The site on this target, a GP-PDE domain-containing protein from Flavobacteriales, poses a mixed chemical problem. Nonpolar side chains lie among lysines, glutamates and asparagines on helices and loops, so a binder has to cover greasy surface while leaving the neighbouring polar groups with partners or water. The binder here is a 122-residue nanobody, numbered sequentially along its chain rather than by an antibody scheme.

Target sequence: MNKEQIIIHRVNSIEFLKLIEHKFGCEIDIRTNGSSLILNHDPFASGESLIDFLDEYRHGTLVLNIKETGIEKTVLEEIRKRNISSYFLLDVEMPYTIKATMRNEKNIAVRFSEFETIENASFFISKLNWIWIDSITKVPINKENFKIINQYNICVVCPSLWNRVNEINNVKQNLDSYRFNNIKVITKMNHVNNWLKK

Starting nanobody: QVQLVESGGGSVQPGESLRLSCQASGRSIILFSMAWYRQAPGKQRELVARILLFGEASYGDSAWGRFTISRDNTRNTVYLQMTSLNVEDTAVYYCNGEYLDEDEDNRIYSYWGRGTQVTVSS

Predicted structure:
């Protein structure tokens, strides 16, 4: 993969963001501290200001993991103010997602995994722009579901996020056997070299 | 464990060039962000140049257009090529390396060399 196809996992600080080359994308976890939007994966904690983070953001595709229902509109307003053009919402609750499709808000990921069916993903074709393919025990892509998946912008979860570092090269080779239109991988900084073209 | 040792400093006249080297030991720099900082007498330490893991470089205002940072991961070494030196470039130059530990809640560890003196005098 090229650098533009790689998204760095859990970039919840400006200090970390500054270590990431601008061609890479970033994934962030968004919460509130009650009065403002912050970055943290865990609840009941403090975190970096989302606004301060976005002011520094010059990188690739931004994955906005929504950890609290009800902040989606406010997050999108801050994104729009900064002209960030490549982004999507992740882990948005279904009631919000359904309403969003009715108003043509398409930069939301539908999930696909061993436990989240391809049939559900098929329902959102032309309604959502992104599919998030989790690799809980394996990457669930095969010849039968490939054509459905390939109608989306794709983000595949690297096996390293599930502690299966030894599977990265095999997954990469298997993904390379398909002709994806638009595919990205989310991975850890330490494993970017496994995904890059030589 | 990680040790950074700068070399290549010295005295030069305005307009001349120098190449600084930073030799790392104890660990490979392949997963490190590497940088050069400098500190002139009576001033705060300032960033001169930074080079990220895959070669993206950035420069402080004082280095702009004159200095080039590069890295050689096989030799475990970082370079600062300085050209068109002037008296304002007189400072102690420090090598810095930063390591992101993704297994320790993305903690960032910072390592510093002892510095090398650069003196530009007419």
């Amino acid at each position: 993969m090229n650098k533009e196809q790689i998204i760095i996992h859990r970039v919840n600080s400006i200090e970390f963001l500054k270590l990431i080359e601008h061609k890479f994308g970033c994934e962030i976890d968004i919460r509130t501290n009650g009065s403002s939007l912050i970055l943290n994966h865990d609840p009941f904690a403090s975190g970096e200001s989302l606004i301060d983070f976005l002011d520094e953001y010059r990188h690739g595709t931004l994955v906005l993991n929504i950890k609290e229902t009800g902040i989606e509109k406010t997050v999108l307003e801050e994104i729009r103010k900064r002209n960030i053009s490549s982004y999507f919402l992740l882990d948005v609750e279904m009631p919000y997602t359904i309403k969003a499709t009715m108003r043509n808000e398409k930069n939301i990921a539908v999930r696909f995994s061993e436990f989240e069916t391809i049939e559900n993903a098929s329902f959102f074709i032309s309604k959502l722009n992104w599919i998030w393919i989790d690799s809980i025990t394996k990457v669930p892509i095969n010849k039968e579901n490939f054509k459905i998946i390939n109608q989306y912008n794709i983000c595949v979860v690297c096996p390293s996020l599930w502690n299966r570092v030894n599977e990265i090269n095999n997954v990469k080779q298997n993904l390379d056997s398909y002709r994806f239109n638009n595919i990205k991988v989310i991975t850890k900084m330490n494993h970017v070299n496994n995904w890059l073209k030589k | 464990q990680v040790q950074l040792v700068e070399s290549g400093g010295g005295s030069v006249q305005p307009g001349e060039s120098l190449r600084l080297s930073c030799q790392a030991s104890g660990r490979s720099i392949i997963l490190f962000s590497m940088a050069w900082y400098r500190q002139a007498p009576g001033k705060q330490r300032e960033l001169v140049a930074r080079i990220l893991l895959f070669g993206e470089a950035s420069y402080g205002d004082s280095a702009w257009g004159r200095f080039t940072i590069s890295r050689d991961n096989t030799r475990n070494t970082v370079y600062l090529q300085m050209t068109s030196l002037n008296v304002e470039d007189t400072a102690v130059y420090y090598c810095n390396g930063e390591y992101l530990d993704e297994d320790e809640d993305n903690r960032i560890y910072s390592y510093w060399g002892r510095g090398t003196q650069v003196t530009v005098s007419s």

Every structure and binding effect below is computed, not measured. Each variant is compared with the template, meaning the best design up to that point. Substitutions are always in the nanobody.

## Variant 1

p.Phe54Leu + p.Glu102Tyr scores far below the template in silico. In the template, Phe54 in CDR2 rests against target Glu21, Phe24, Val192, Asn193 and Leu196, while its backbone hydrogen-bonds to Lys3 and Glu21. Glu102 in CDR3 lies against target Lys188 and Met189 and hydrogen-bonds to Asn190 and the backbone of Met189 and Asn190. The variant has no reliable pose, so neither substitution can be singled out.

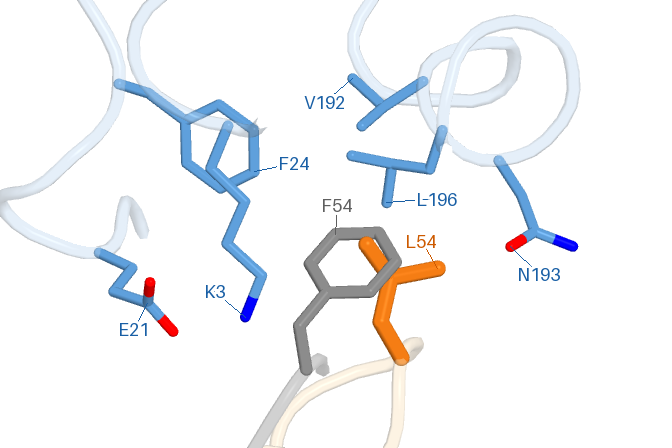
The p.Phe54Leu site with target Lys3, Glu21, Phe24, Val192, Asn193 and Leu196, showing the old side chain in gray, the new one in orange and target residues in blue. In every panel, a dashed line is a polar contact in that particular model; the text goes by what most predictions agree on, which may be fewer bonds.

## Variant 2

p.Ser33Arg + p.Leu53Val scores level with the template. Arg33 in CDR1 leans on target Leu19, which serine only grazed, and Val53 in CDR2 keeps leucine's contact with target Met189. Nanobody Phe54 gains packing on Met189 but loses it on Glu21, and Glu56 loses some contact with target His22. These gains and losses may cancel, and the template stays.

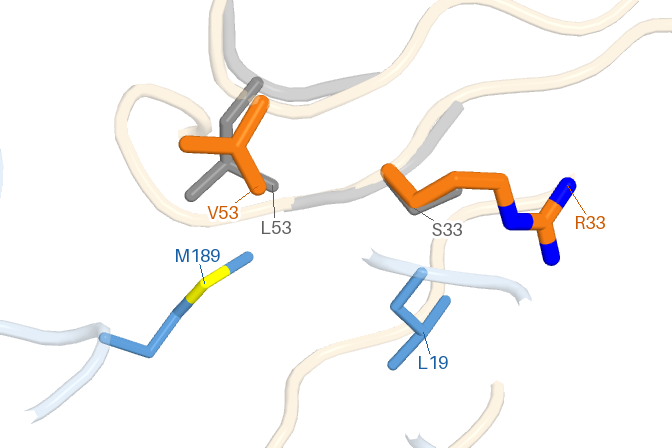
p.Ser33Arg + p.Leu53Val beside target Leu19 and Met189.

## Variant 3

With p.Glu56Thr + p.Glu102Trp, the design underperforms badly in silico and has no dependable pose. The original Glu56 in CDR2 hydrogen-bonds to target His22 and, through its backbone, to Glu21, although it also brings like charges close together. Threonine removes that charge but has less reach, and tryptophan cannot accept hydrogen bonds as Glu102 does. Either could be responsible.

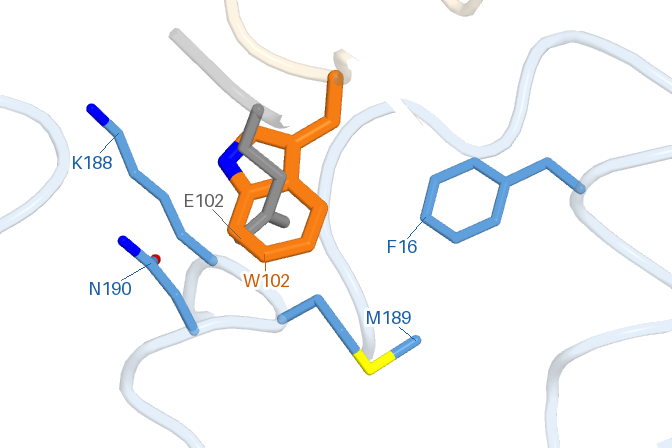
p.Glu102Trp among target Phe16, Lys188, Met189 and Asn190.

## Variant 4

p.Glu56Gln + p.Glu102Phe also scores far below the template, with no trustworthy placement. Glutamine retains the length and much of the hydrogen-bonding ability of Glu56, whereas phenylalanine offers no polar group to the target's Met189–Asn190 loop. Suspicion therefore falls on the ring at 102, though no aromatic residue has been tried there alone.

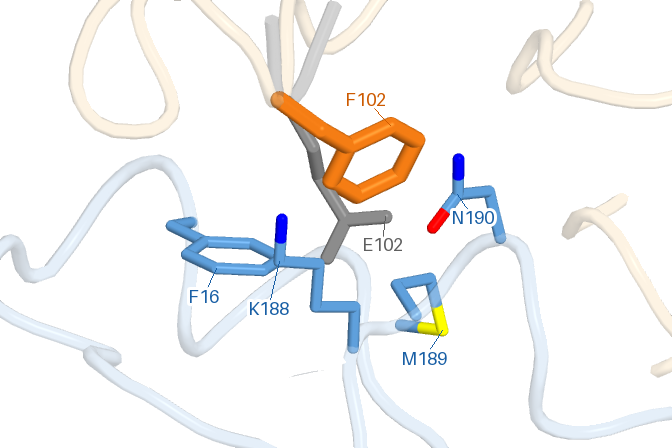
p.Glu102Phe with target Phe16, Lys188, Met189 and Asn190.

## Variant 5

For p.Leu52Ile + p.Phe54Leu, the computed result is far below the template. Ile52 in CDR2 still touches target Leu19 but loses Glu21. Leu54 packs only on target Met189 and Val192, giving up Phe24, Asn193 and Leu196. The backbone hydrogen bonds from nanobody residues 54, 55 and 56 to target Glu21 all disappear, suggesting that these side chains help position the whole loop.

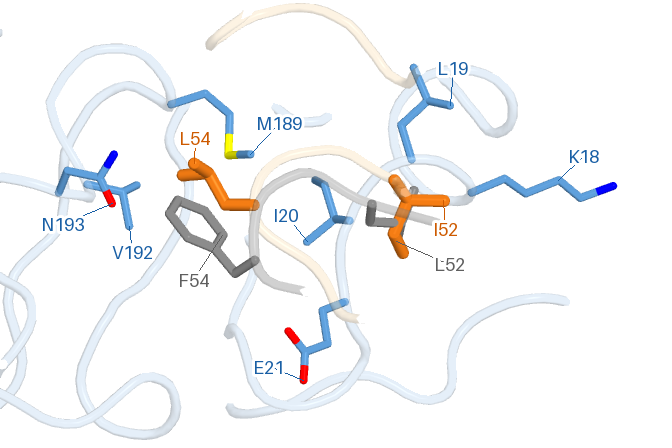
p.Leu52Ile + p.Phe54Leu near target Leu19, Glu21, Met189, Val192 and Asn193.

## Variant 6

p.Asn106Gly underperforms the template by a wide margin in silico. Asn106 in CDR3 hydrogen-bonds to the backbone of target Arg10 and lies against Phe16, and glycine keeps neither contact. Nanobody Leu100 also loses its packing on target Met189, as does Glu56 on His22. The asparagine probably fastens CDR3 in place, and glycine's flexibility may add to the cost.

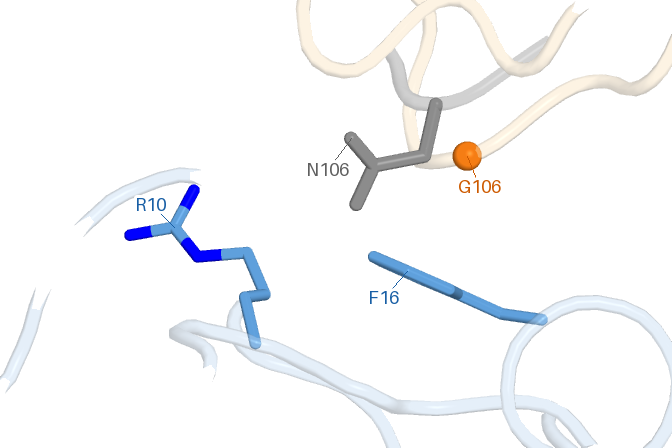
p.Asn106Gly next to target Arg10 and Phe16.

## Variant 7

p.Ile30Ser + p.Leu53Val outperforms the template in silico, and both substitutions are carried forward. Ile30 in CDR1 only brushed target Asn193, and serine makes no lasting contact, while Val53 has less contact with target Met189 than leucine had. Nothing new forms, so the contacts do not explain the gain. A polar residue may simply suit a largely exposed position 30.

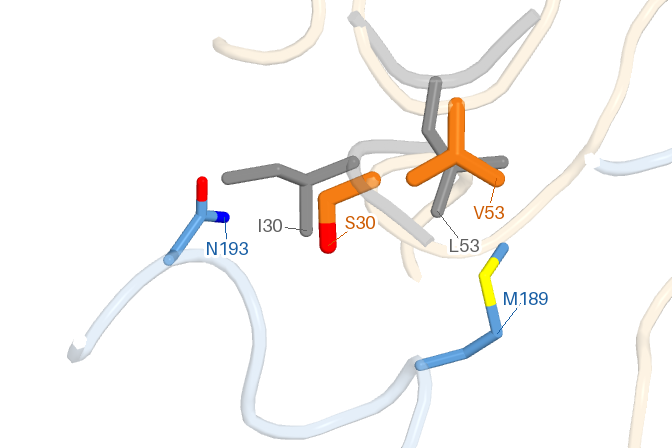
p.Ile30Ser + p.Leu53Val with target Met189 and Asn193.

## Variant 8

The reversion p.Val53Leu scores on a par with the new template, which keeps valine. Leucine restores fuller packing on target Met189 without a predicted benefit. Since the two residues are about equivalent here, Ser30 is the likely source of the previous gain.

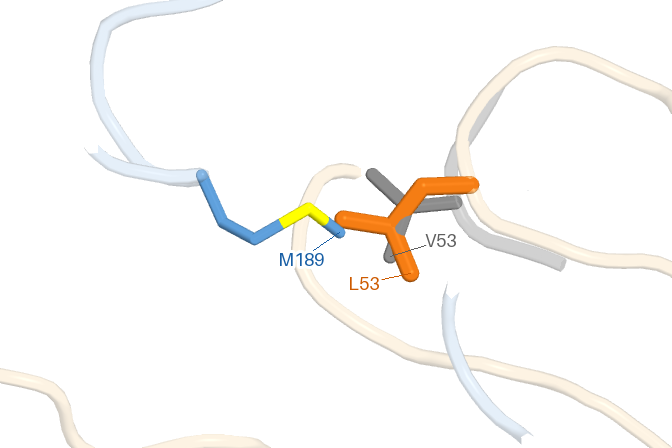
p.Val53Leu beside target Met189.

## Variant 9

p.Val53Asp + p.Glu102Ile scores well below the template, a large drop. Asp53 trades a light touch on target Met189 for a negative charge near target Glu21. Ile102 rests on Asn190 but loses all of glutamate's hydrogen bonds and its packing on Lys188 and Met189. Repulsion and lost hydrogen bonding are both plausible causes.

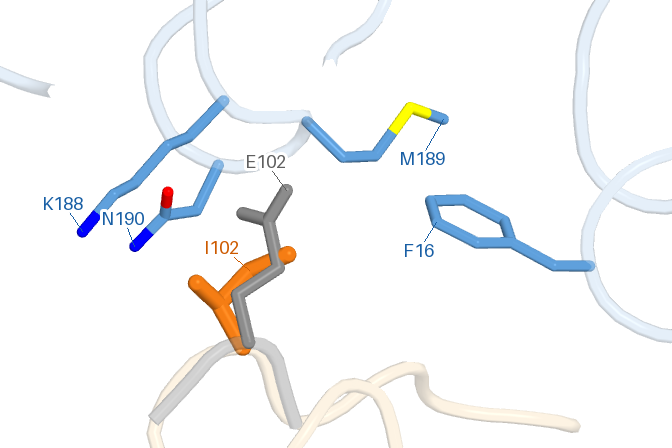
p.Glu102Ile among target Phe16, Lys188, Met189 and Asn190.

## Variant 10

On its own, p.Phe54Ser underperforms heavily in silico. Serine makes a hydrogen bond to target Glu21 but gives up the ring's contacts with Phe24, Met189, Val192, Asn193 and Leu196. Nanobody Gly55 and Glu56 lose their backbone bonds to Glu21 too. This echoes variant 5 and suggests that the ring both covers nonpolar surface and holds the CDR2 backbone against the target.

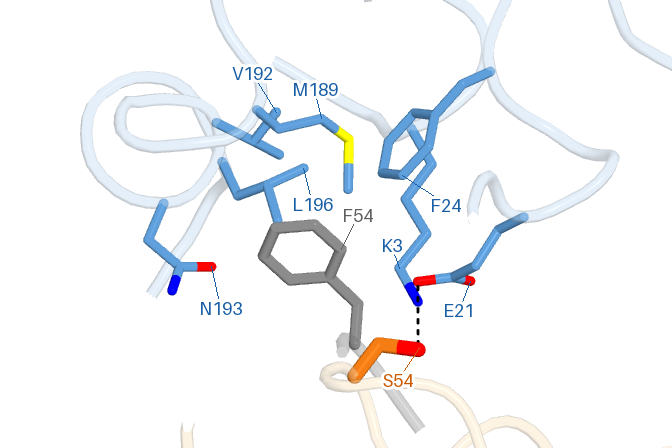
p.Phe54Ser with target Lys3, Glu21, Phe24, Met189, Val192, Asn193 and Leu196.

## Variant 11

p.Ala57Thr + p.Glu98Val scores above the template, and the pair is kept. Position 57 in CDR2 makes no sustained target contact as either residue. In CDR3, Val98 packs against target Leu19, which glutamate scarcely reached, and nanobody Glu56 regains its packing on target His22. Replacing a charge beside a leucine with a nonpolar group is the likelier explanation, but Thr57 could contribute indirectly.

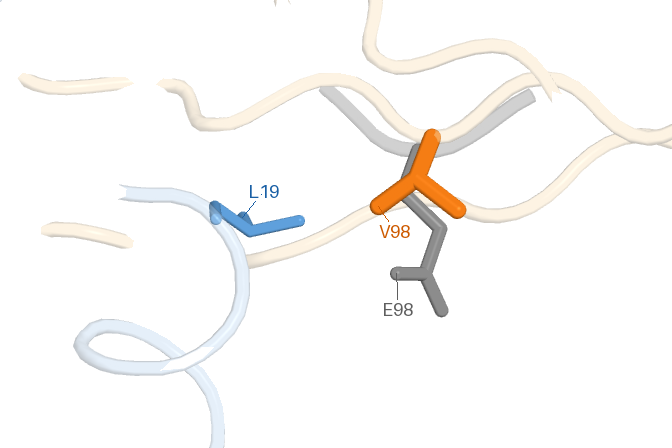
p.Glu98Val beside target Leu19.

## Variant 12

In silico, p.Glu102Asp + p.Ile108Pro greatly underperforms the template. The shorter Asp102 keeps its hydrogen bonds to target Asn190 but no longer reaches Met189. Pro108 in CDR3 retains isoleucine's contact with target Glu15 and loses Leu19, while nanobody Leu100 comes off Met189. A new salt bridge from nanobody Asp105 to target Arg10 does not make up the difference. Shorter reach, a proline-constrained loop or both may be at fault.

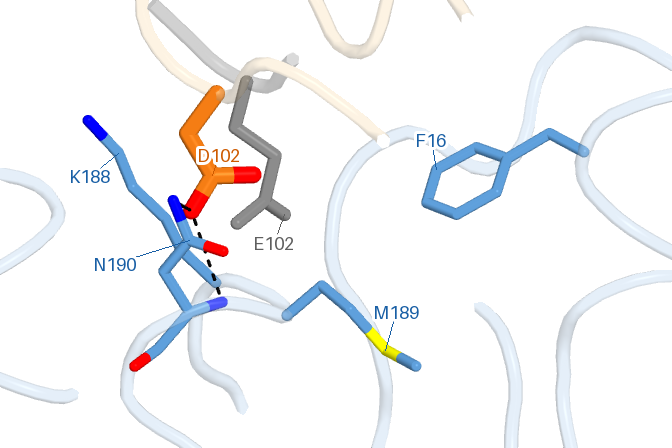
p.Glu102Asp with target Phe16, Lys188, Met189 and Asn190.

## Variant 13

p.Val53Arg outperforms the template in silico and is carried forward. Valine only skimmed target Glu21 and Met189. Arginine lies along Met189 and Asn190, hydrogen-bonds to Asn190 and makes a backbone hydrogen bond to Glu21. Nanobody Glu102 adds packing on Asn190, and Glu56 sheds both its backbone bond to Glu21 and the close approach of their charges. Because leucine's packing brought no gain, arginine's polar tip and longer reach probably matter.

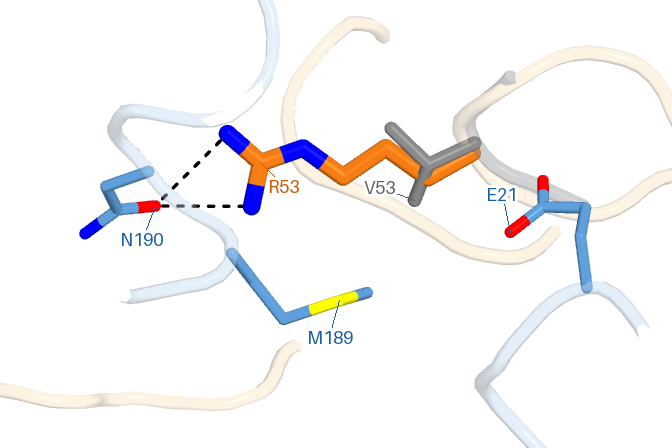
p.Val53Arg with target Glu21, Met189 and Asn190.

## Variant 14

p.Phe54His + p.Ile108Asn scores far below the template and yields no reliable pose. Histidine is a smaller, more polar ring for the patch around target Phe24, Met189 and Val192. Asparagine replaces an isoleucine that covered target Glu15, Phe16 and Leu19. Both put polar atoms on largely nonpolar surface, and their effects cannot be separated.

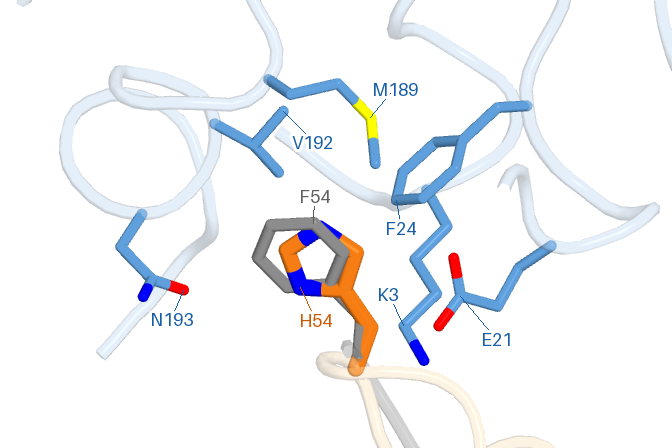
p.Phe54His, laid onto the template's pose, with target Lys3, Glu21, Phe24, Met189, Val192 and Asn193.

## Variant 15

With p.Glu102Gly, the design scores below the template. Of glutamate's contacts with target Lys188, Met189 and Asn190, only a backbone hydrogen bond to Asn190 remains. Nanobody Arg53 loses its bond to Asn190, although Asp101 gains one. This isolates a real predicted contribution from Glu102. The drop is milder than in the paired variants at 102, perhaps because glycine lets a neighbour step in, or because those variants carry a second substitution.

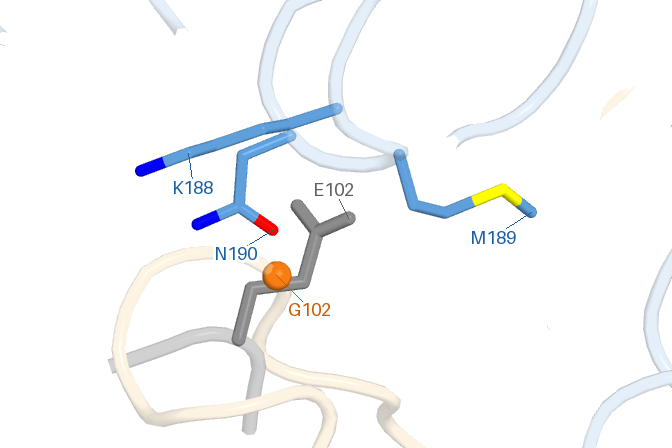
p.Glu102Gly beside target Lys188, Met189 and Asn190.

## Variant 16

p.Leu31Met + p.Ser33Phe underperforms sharply in silico. Met31 in CDR1 only grazes target Asn190, as leucine did, while Phe33 adds packing on target Leu19 and Met189. However, nanobody Arg53 loses its backbone bond to Glu21, and Glu56 regains its own at the price of bringing the two acids close again. The rigid ring may displace CDR2 in a way that the flexible arginine of variant 2 did not, though Met31 cannot be excluded.

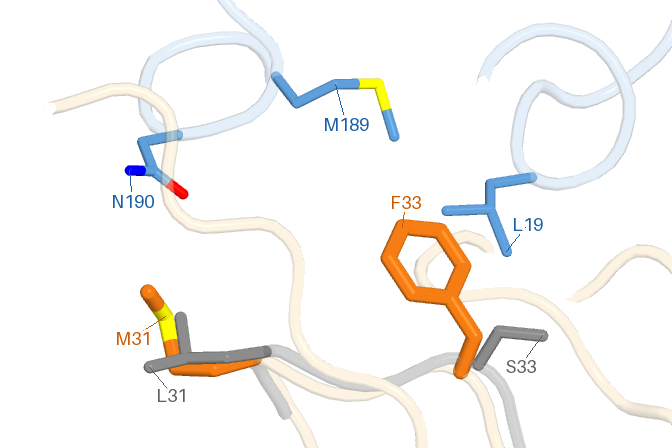
p.Leu31Met + p.Ser33Phe with target Leu19, Met189 and Asn190.

## Variant 17

p.Phe54Lys scores far below the template, and no convincing pose emerges. Although target Glu21 is nearby, lysine lacks a broad, flat face for Phe24, Met189 and Val192. Burying its charge on that patch, close to target Lys3, would probably be costly as well.

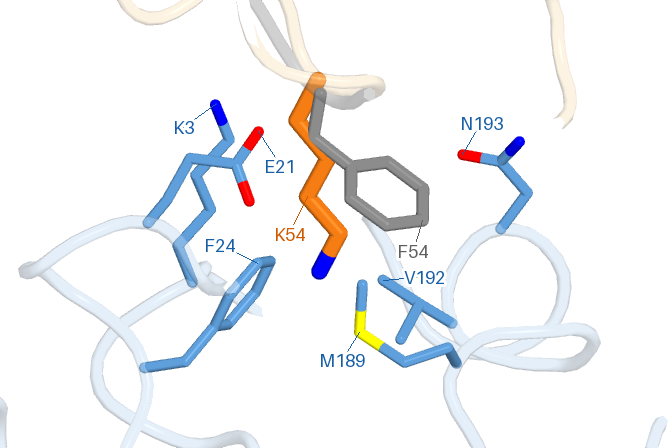
p.Phe54Lys, laid onto the template's pose, with target Lys3, Glu21, Phe24, Met189, Val192 and Asn193.

## The resulting design

The best design overall is variant 13, which differs from the start by p.Ile30Ser + p.Leu53Arg + p.Ala57Thr + p.Glu98Val. It scores far above the starting nanobody in silico, and its interface is predicted with confidence.

Final nanobody: QVQLVESGGGSVQPGESLRLSCQASGRSISLFSMAWYRQAPGKQRELVARILRFGETSYGDSAWGRFTISRDNTRNTVYLQMTSLNVEDTAVYYCNGVYLDEDEDNRIYSYWGRGTQVTVSS

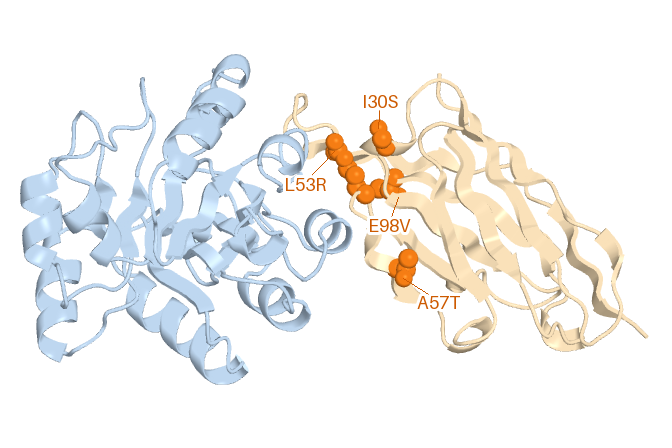
The final complex, with the target in pale blue, the nanobody in pale orange and the side chains that differ from the start as orange spheres.

The predictions favor a binder that grips with both CDR2 and CDR3. In CDR2, they favor phenylalanine at 54 over target Phe24, Met189 and Val192, with the surrounding backbone hydrogen-bonded to Glu21. Position 53 does best with arginine, which can lie along Met189 and still reach Asn190. Leu52 and Glu56 contact target Glu21 and His22 respectively, but neither was changed alone.

In CDR3, the predictions favor glutamate at 102 for the target's Met189–Asn190 loop and asparagine at 106 for the Arg10 backbone. Nonpolar Val98, Leu100 and Ile108 cover target Phe16 and Leu19, although their individual shares remain untested. At the edge, in CDR1, a small polar residue appears to suit position 30.

The clearest things to avoid are a small polar or charged residue at 54 and removal of the side chain at 102 or 106. Paired variants also caution against an acid at 53, a nonpolar or aromatic residue at 102, proline or asparagine at 108, and a bulky ring at 33. Extra packing appears to help only when the hydrogen bonding around target Glu21 and Asn190 is preserved.